The target is a SiaC family regulatory phosphoprotein domain-containing protein from Bacteroidota.

Target sequence, possibly a single domain: MGYLKIDATEDSPEVLLDADLSIFQIMGNSTPEDVNQVYKPIIDWLETDGSHLDHCQCKLFFRYLSSSSHHMVFNMLRKLNSMHNRGRKLTIEWAYENIDDDMLRLGLDFSSILEIPFEFSPRN

Starting nanobody, numbered sequentially along the chain: QVQLVESGGGLVRTGGSLRLSCAASGSIKLSLSAKWYRQAPGLQREWIATILIVLPSQYASSVEGRFTGSRENEETVYLYLNNLEPEDTAVYYCEVRDYKTKETYWGQGTQVTVSS

All structures here are computed, and every change in binding is a model's prediction rather than a measurement.

Round 1 changes the binder's valine 54 to asparagine and glutamine 58 to leucine. Val54 lies against target Arg105 and Leu106, with its backbone hydrogen-bonded to Asp109, while Gln58 grazes target Ile113. The variant is predicted to bind much worse, so the starting design remains the reference, the best so far. Asn54 keeps the backbone bond and adds a hydrogen bond to the backbone of target Asp102, but loses valine's packing. Leu58 settles against Ile113. The new contacts may be poor compensation for lost hydrophobic packing.

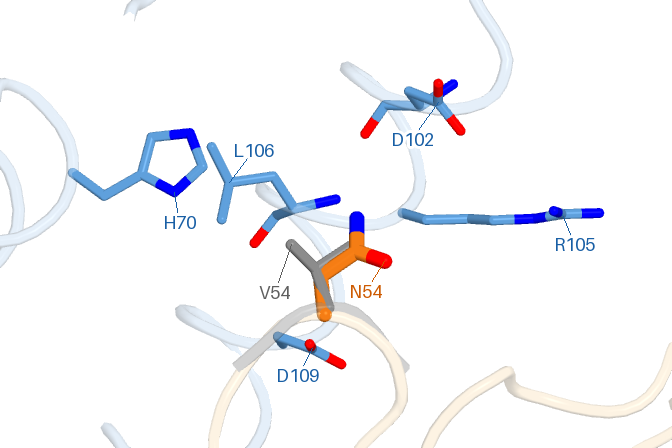
Valine 54 to asparagine, with the old side chain in gray, the new in orange, and target residues including Asp102, Arg105 and Leu106 in blue. Dashes in these pictures mark polar contacts in a single prediction; the description keeps to bonds found in a majority of the models.

Round 2 changes alanine 34 to valine, isoleucine 53 to phenylalanine and valine 54 to isoleucine. Ala34 has no steady target contact, whereas Ile53 and Val54 both touch target Arg105 and bond to Asp109 through their backbones. Predicted affinity increases, and this becomes the reference. The contact partners are unchanged, so the larger side chains may simply fit the same surface more fully.

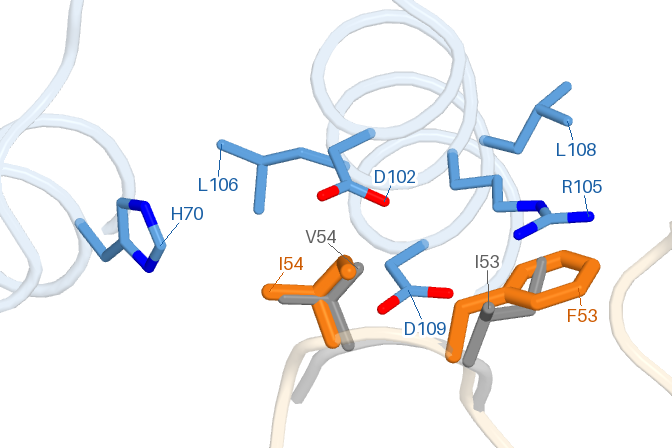
Valine 54 to isoleucine and isoleucine 53 to phenylalanine, beside target Arg105, Leu106 and Asp109.

Round 3 changes serine 33 to proline in CDR1 and threonine 104 to asparagine in CDR3. Ser33 hydrogen-bonds to target Ser112, and the binder's Thr104 has no steady partner. The pair is predicted to strengthen binding and is carried forward. Pro33 rests on target Leu108 and Ser112, and the binder's Ile54 now reaches target Asp102. Added nonpolar contact is a plausible reason, although Asn104, still off the interface, could help indirectly.

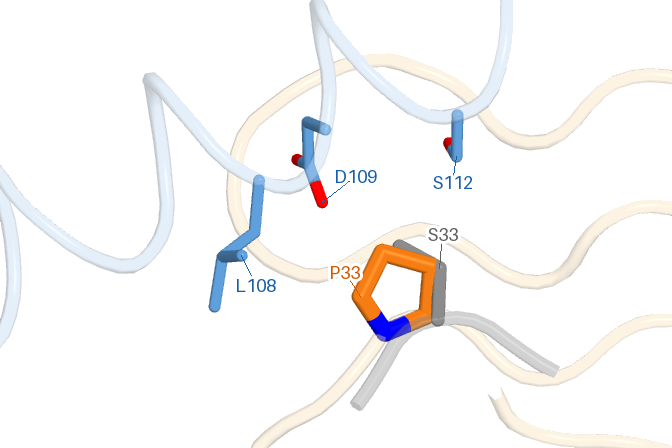
Serine 33 to proline, near target Leu108, Asp109 and Ser112.

Round 4 changes proline 33 to methionine, isoleucine 54 to tyrosine and tyrosine 99 to valine. Pro33 touches target Leu108 and Ser112, Ile54 touches target Asp102, Arg105 and Leu106, and Tyr99 covers target Leu104, Leu108 and Phe120. Predicted affinity decreases sharply. Tyr54 gains a hydrogen bond to Asp102, but Met33 and Val99 retain only Leu108. Valine is probably too short to cover that hydrophobic patch.

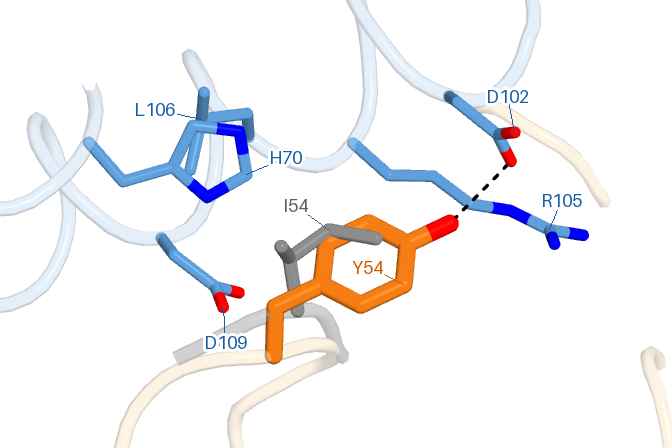
Isoleucine 54 to tyrosine, with target Asp102, Arg105 and Leu106.

Round 5 returns proline 33 to serine and changes leucine 52 to phenylalanine. Pro33 sits on target Leu108 and Ser112, and Leu52 on target Asp109 and Ile113. This is predicted to weaken binding greatly. Ser33 trades packing for its old hydrogen bond. Phe52 keeps leucine's partners, but contacts elsewhere disappear, including the salt bridge from binder Lys102 to target Glu119. The bulkier ring may disturb the fit, compounding the loss of proline.

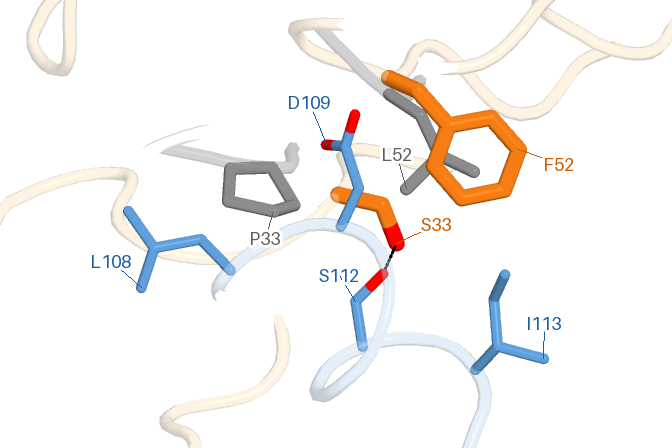
Leucine 52 to phenylalanine and proline 33 to serine, with target Leu108, Asp109, Ser112 and Ile113.

Round 6 changes phenylalanine 53 to glutamate, glutamine 58 to histidine and tyrosine 99 to leucine. The old residues contact target Arg105, Ile113 and the patch around Phe120, respectively. The variant is predicted to bind much worse. The model cannot place it reliably, so there are no contacts to interpret, though removing both aromatic rings may contribute.

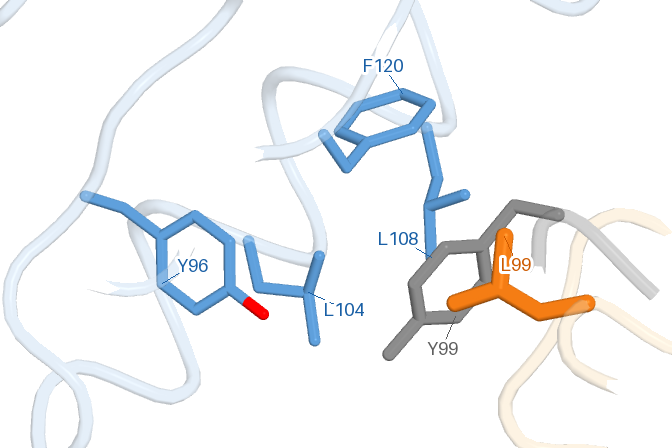
Tyrosine 99 to leucine, with target Tyr96, Leu104, Leu108 and Phe120.

Round 7 changes leucine 52 to tyrosine, phenylalanine 53 to tyrosine and leucine 55 to phenylalanine, all in CDR2. Leu52 touches target Asp109 and Ile113, Phe53 touches target Arg105, and Leu55 nestles against target Leu106, Asp109 and Phe110. A large decrease in predicted affinity follows. The binder shifts: Tyr53 hydrogen-bonds to Arg105, Phe55 exchanges Leu106 for Ile113, and the binder's Glu74 approaches the like-charged target Asp101. Extra bulk at 52 and 55 may force this less favorable arrangement.

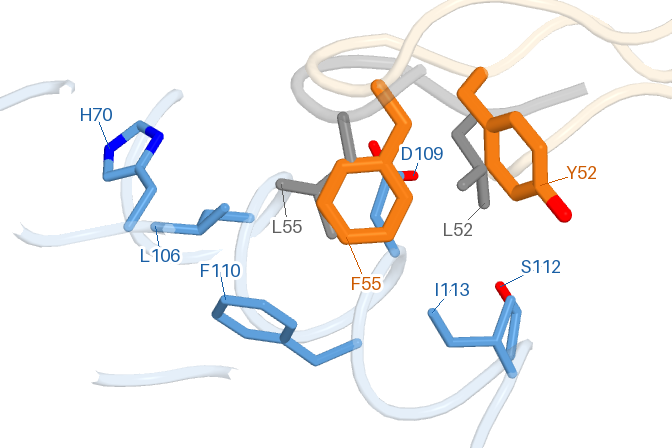
Leucine 55 to phenylalanine and leucine 52 to tyrosine, near target Leu106, Asp109, Phe110 and Ile113.

Round 8 changes leucine 52 to methionine, phenylalanine 53 to tyrosine and isoleucine 54 to threonine. Together the old residues line the target helix from Asp102 to Ile113. These substitutions are predicted to weaken binding considerably. Met52 and Tyr53 keep the same partners, while Thr54 holds on to target Leu106 but loses Asp102 and Arg105. The smaller, more polar side chain at 54 is the likeliest cause, although it is not tested alone.

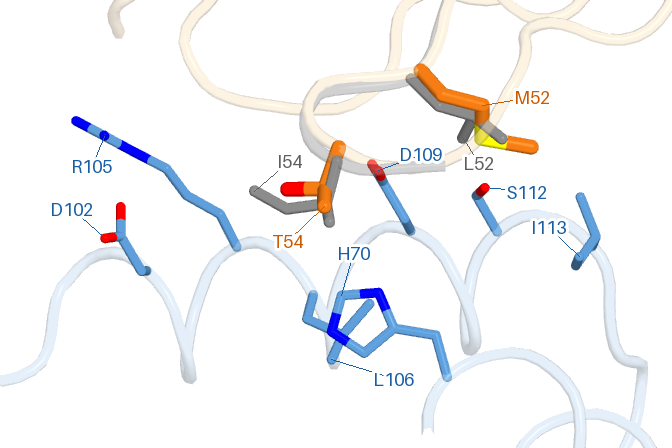
Isoleucine 54 to threonine and leucine 52 to methionine, along target Asp102, Arg105, Leu106 and Ile113.

Round 9 changes isoleucine 54 to threonine, leucine 55 to aspartate and tyrosine 99 to aspartate. The old side chains cover target Leu104, Leu106, Leu108, Phe110 and Phe120 between them. Predicted affinity decreases steeply, and no dependable bound structure emerges. Burying carboxylates against nonpolar surfaces strips them of water with little in return, which may explain the result.

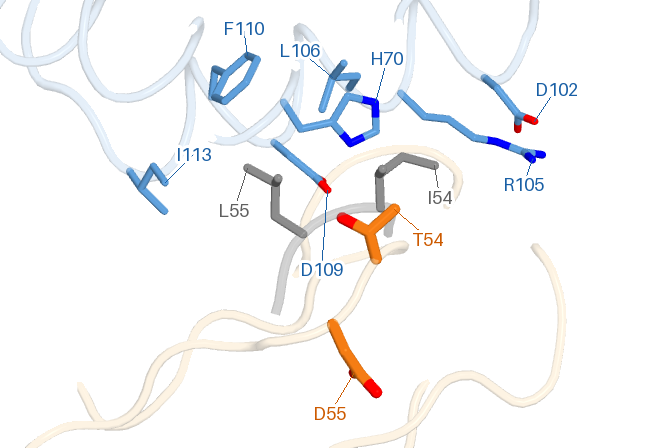
Isoleucine 54 to threonine and leucine 55 to aspartate, laid onto the reference's pose beside target Leu106, Asp109 and Phe110.

Round 10 changes leucine 55 to threonine and glutamine 58 to phenylalanine. Leu55 contacts target Leu106, Asp109 and Phe110, and Gln58 leans on target Ile113. This design is predicted to bind far worse. Phe58 keeps Ile113, while Thr55 adds a hydrogen bond to Asp109 but loses Leu106 and Phe110. As in round 1, a polar bond seems unable to replace hydrophobic packing.

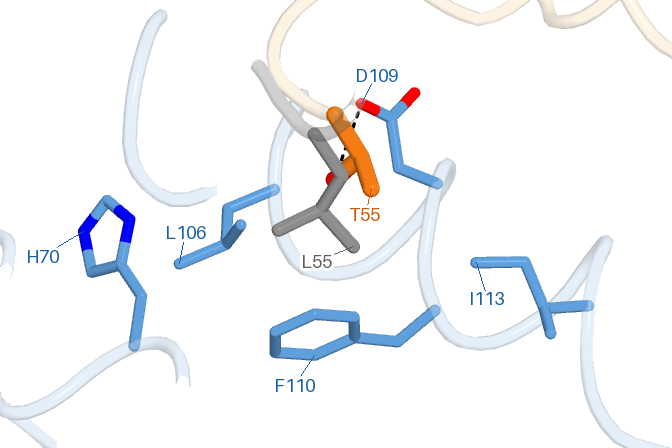
Leucine 55 to threonine, with target Leu106, Asp109 and Phe110.

Round 11 changes isoleucine 54 to arginine and leucine 55 to phenylalanine, replacing neighbors that share target Leu106. Predicted affinity decreases. Arg54 keeps isoleucine's contacts and bonds to the backbone of target Asp102. Phe55 leaves Leu106 but reaches target His70, His71, Phe74 and Ile113. Touching more residues need not mean a better fit, and the lost Leu106 contact may matter more.

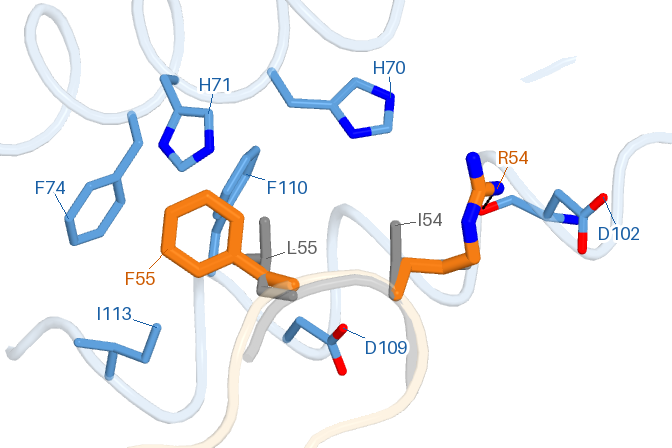
Leucine 55 to phenylalanine and isoleucine 54 to arginine, with target His70, His71, Phe74 and Asp102.

Round 12 changes serine 31 to threonine, phenylalanine 53 to tryptophan and tyrosine 99 to phenylalanine. Ser31 brushes target Arg105 and Leu108, Phe53 rests on Arg105, and Tyr99 covers the target's Phe120 patch. The combination is predicted to weaken binding. Trp53 and Phe99 keep the same partners and Thr31 remains marginal, so the contacts do not explain the loss.

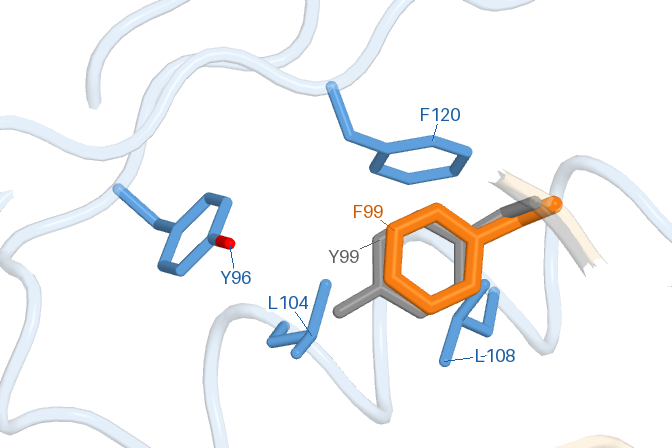
Tyrosine 99 to phenylalanine, with target Leu104, Leu108 and Phe120.

Round 13 changes leucine 55 to lysine and tyrosine 99 to phenylalanine. The old residues occupy the hydrophobic patches around target Phe110 and Phe120, respectively. The result is predicted to bind much worse. Phe99 again preserves its contacts, but Lys55 keeps only Leu106 of leucine's packing partners. A charged side chain probably suits this nonpolar site poorly, though losing the tyrosine hydroxyl may also count.

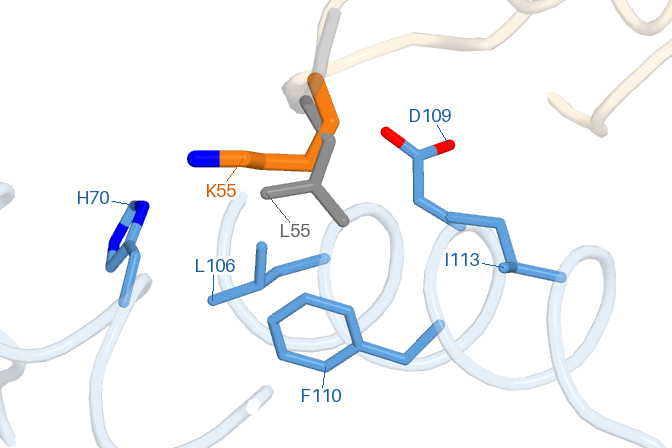
Leucine 55 to lysine, near target Leu106, Asp109 and Phe110.

Round 14 changes serine 31 to aspartate and arginine 97 to histidine. Ser31 only skims target Arg105 and Leu108, and Arg97 has no steady target contact in the reference. Predicted affinity increases, and both substitutions enter the reference. Asp31 forms a salt bridge with Arg105, His97 makes no lasting contact, and the binder's Ile54 loses target Asp102. The charge pairing may help, but an indirect effect of His97 is also possible.

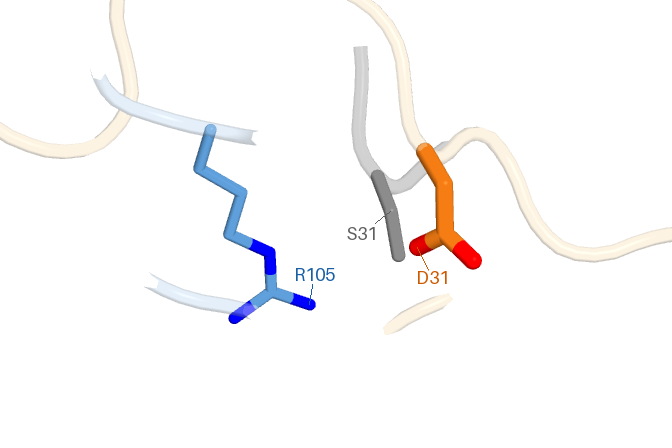
Serine 31 to aspartate, beside target Arg105.

Round 15 changes aspartate 31 to asparagine and lysine 35 to arginine. Asp31 pairs with target Arg105, while Lys35 touches target Ser112 and hydrogen-bonds to its backbone. Predicted affinity is essentially unchanged, and the reference stays. Arg35 reproduces lysine's contacts and Asn31 hydrogen-bonds to Arg105, suggesting that a charge at 31 is dispensable.

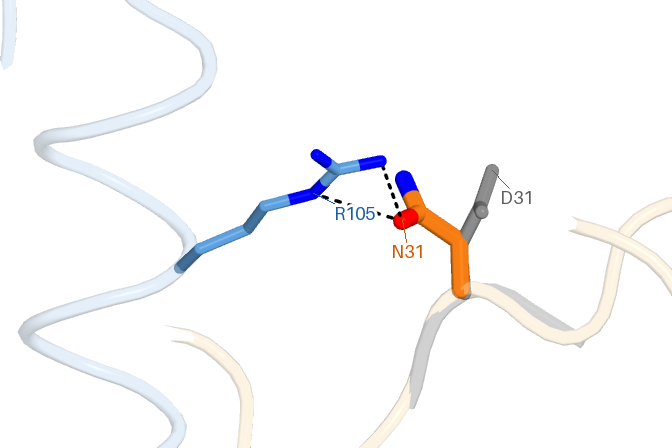
Aspartate 31 to asparagine, beside target Arg105.

Round 16 changes lysine 35 to histidine and leucine 52 to tyrosine. Lys35 bonds to target Ser112, and Leu52 meets target Asp109 and Ile113. The pair is predicted to weaken binding substantially. His35 loses the hydrogen bond and scarcely reaches Ser112. Tyr52 keeps its partners, but the binder's Gln58 comes off Ile113, as in both earlier variants with a ring at 52. Short reach at 35 and crowding at 52 could each contribute.

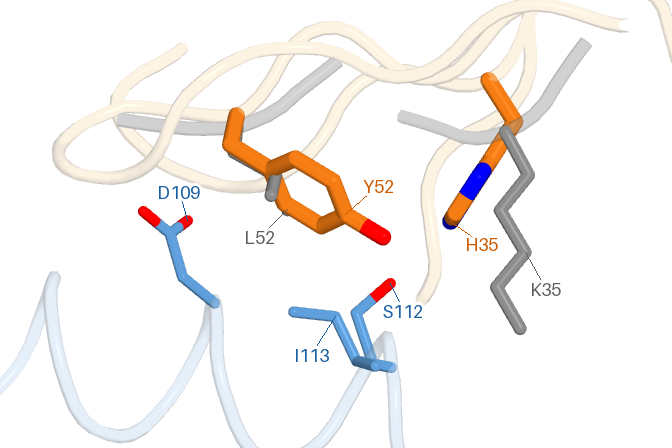
Leucine 52 to tyrosine and lysine 35 to histidine, with target Asp109, Ser112 and Ile113.

Round 17 changes aspartate 31 to glycine and phenylalanine 53 to tyrosine. Both old residues contact target Arg105. The variant is predicted to bind about as well as the reference and is not carried forward. Tyr53 keeps phenylalanine's contacts, while Gly31 has no steady partner. The binder's framework residue Glu74 now forms a salt bridge with Arg105, perhaps standing in for Asp31.

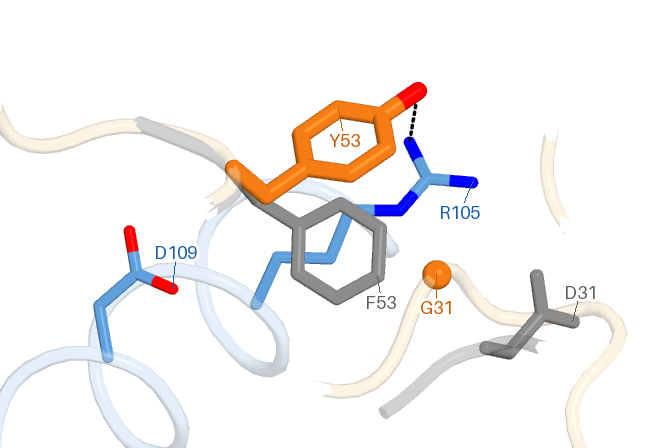
Phenylalanine 53 to tyrosine and aspartate 31 to glycine, with target Arg105 and Asp109.

Round 18 changes leucine 52 to glycine and phenylalanine 53 to leucine. Leu52 lies on target Asp109 and Ile113, and Phe53 on target Arg105. Predicted affinity decreases. Leu53 keeps Arg105 and adds target Leu108, but Gly52 loses Ile113 and hardly meets Asp109. Removing that side chain probably leaves a gap.

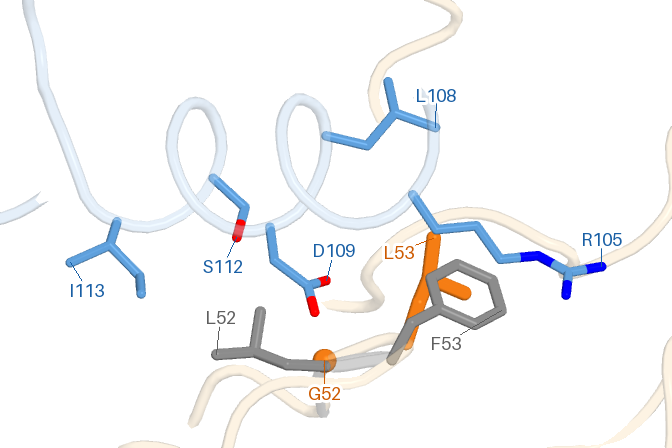
Phenylalanine 53 to leucine and leucine 52 to glycine, near target Arg105, Leu108, Asp109 and Ile113.

The best design overall is the reference from round 14, which carries Asp31, Pro33, Val34, Phe53, Ile54, His97 and Asn104 from rounds 2, 3 and 14. It is predicted to bind far better than the start, with a confidently modelled interface.

Its sequence is: QVQLVESGGGLVRTGGSLRLSCAASGSIKLDLPVKWYRQAPGLQREWIATILFILPSQYASSVEGRFTGSRENEETVYLYLNNLEPEDTAVYYCEVHDYKTKENYWGQGTQVTVSS

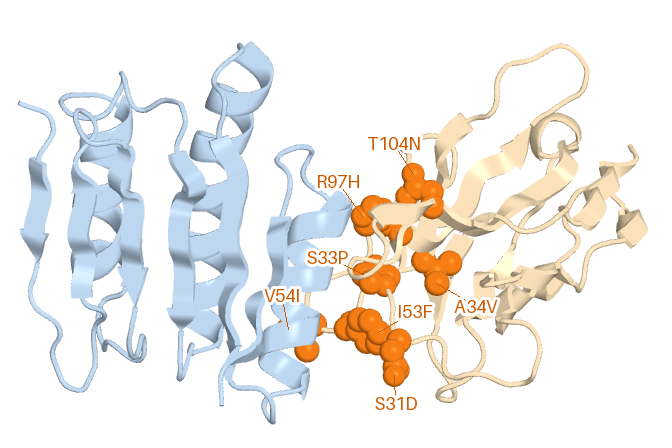
The final complex, with the target in pale blue, the binder in pale orange and side chains that differ from the start as orange spheres.

The predictions favor a binder that lays CDR2 along the target helix from Asp102 to Ile113, with the backbone of binder residues 53 to 55 hydrogen-bonded to target Asp109. Around that anchor they prefer closely fitting hydrophobic side chains: Leu52 against target Ile113, Phe53 or Tyr53 against target Arg105, Ile54 against target Arg105 and Leu106, and Leu55 against target Leu106 and Phe110.

Outside CDR2, they favor Pro33 on target Leu108 and Ser112, a lysine or arginine at 35 long enough to reach the Ser112 backbone, and Tyr99 across target Leu104, Leu108 and Phe120. Binder Lys102 pairs with target Glu119 but is never varied. Position 31 is tolerant, accepting aspartate, asparagine or glycine near target Arg105.

They disfavor designs with aromatic rings or glycine at binder position 52, polar replacements at 54, polar, charged or aromatic residues at 55, histidine at 35, or smaller residues at 99. Because every round combines substitutions, these preferences are inferences, but one pattern recurs: variants that gain a hydrogen bond while giving up hydrophobic packing are predicted to bind worse.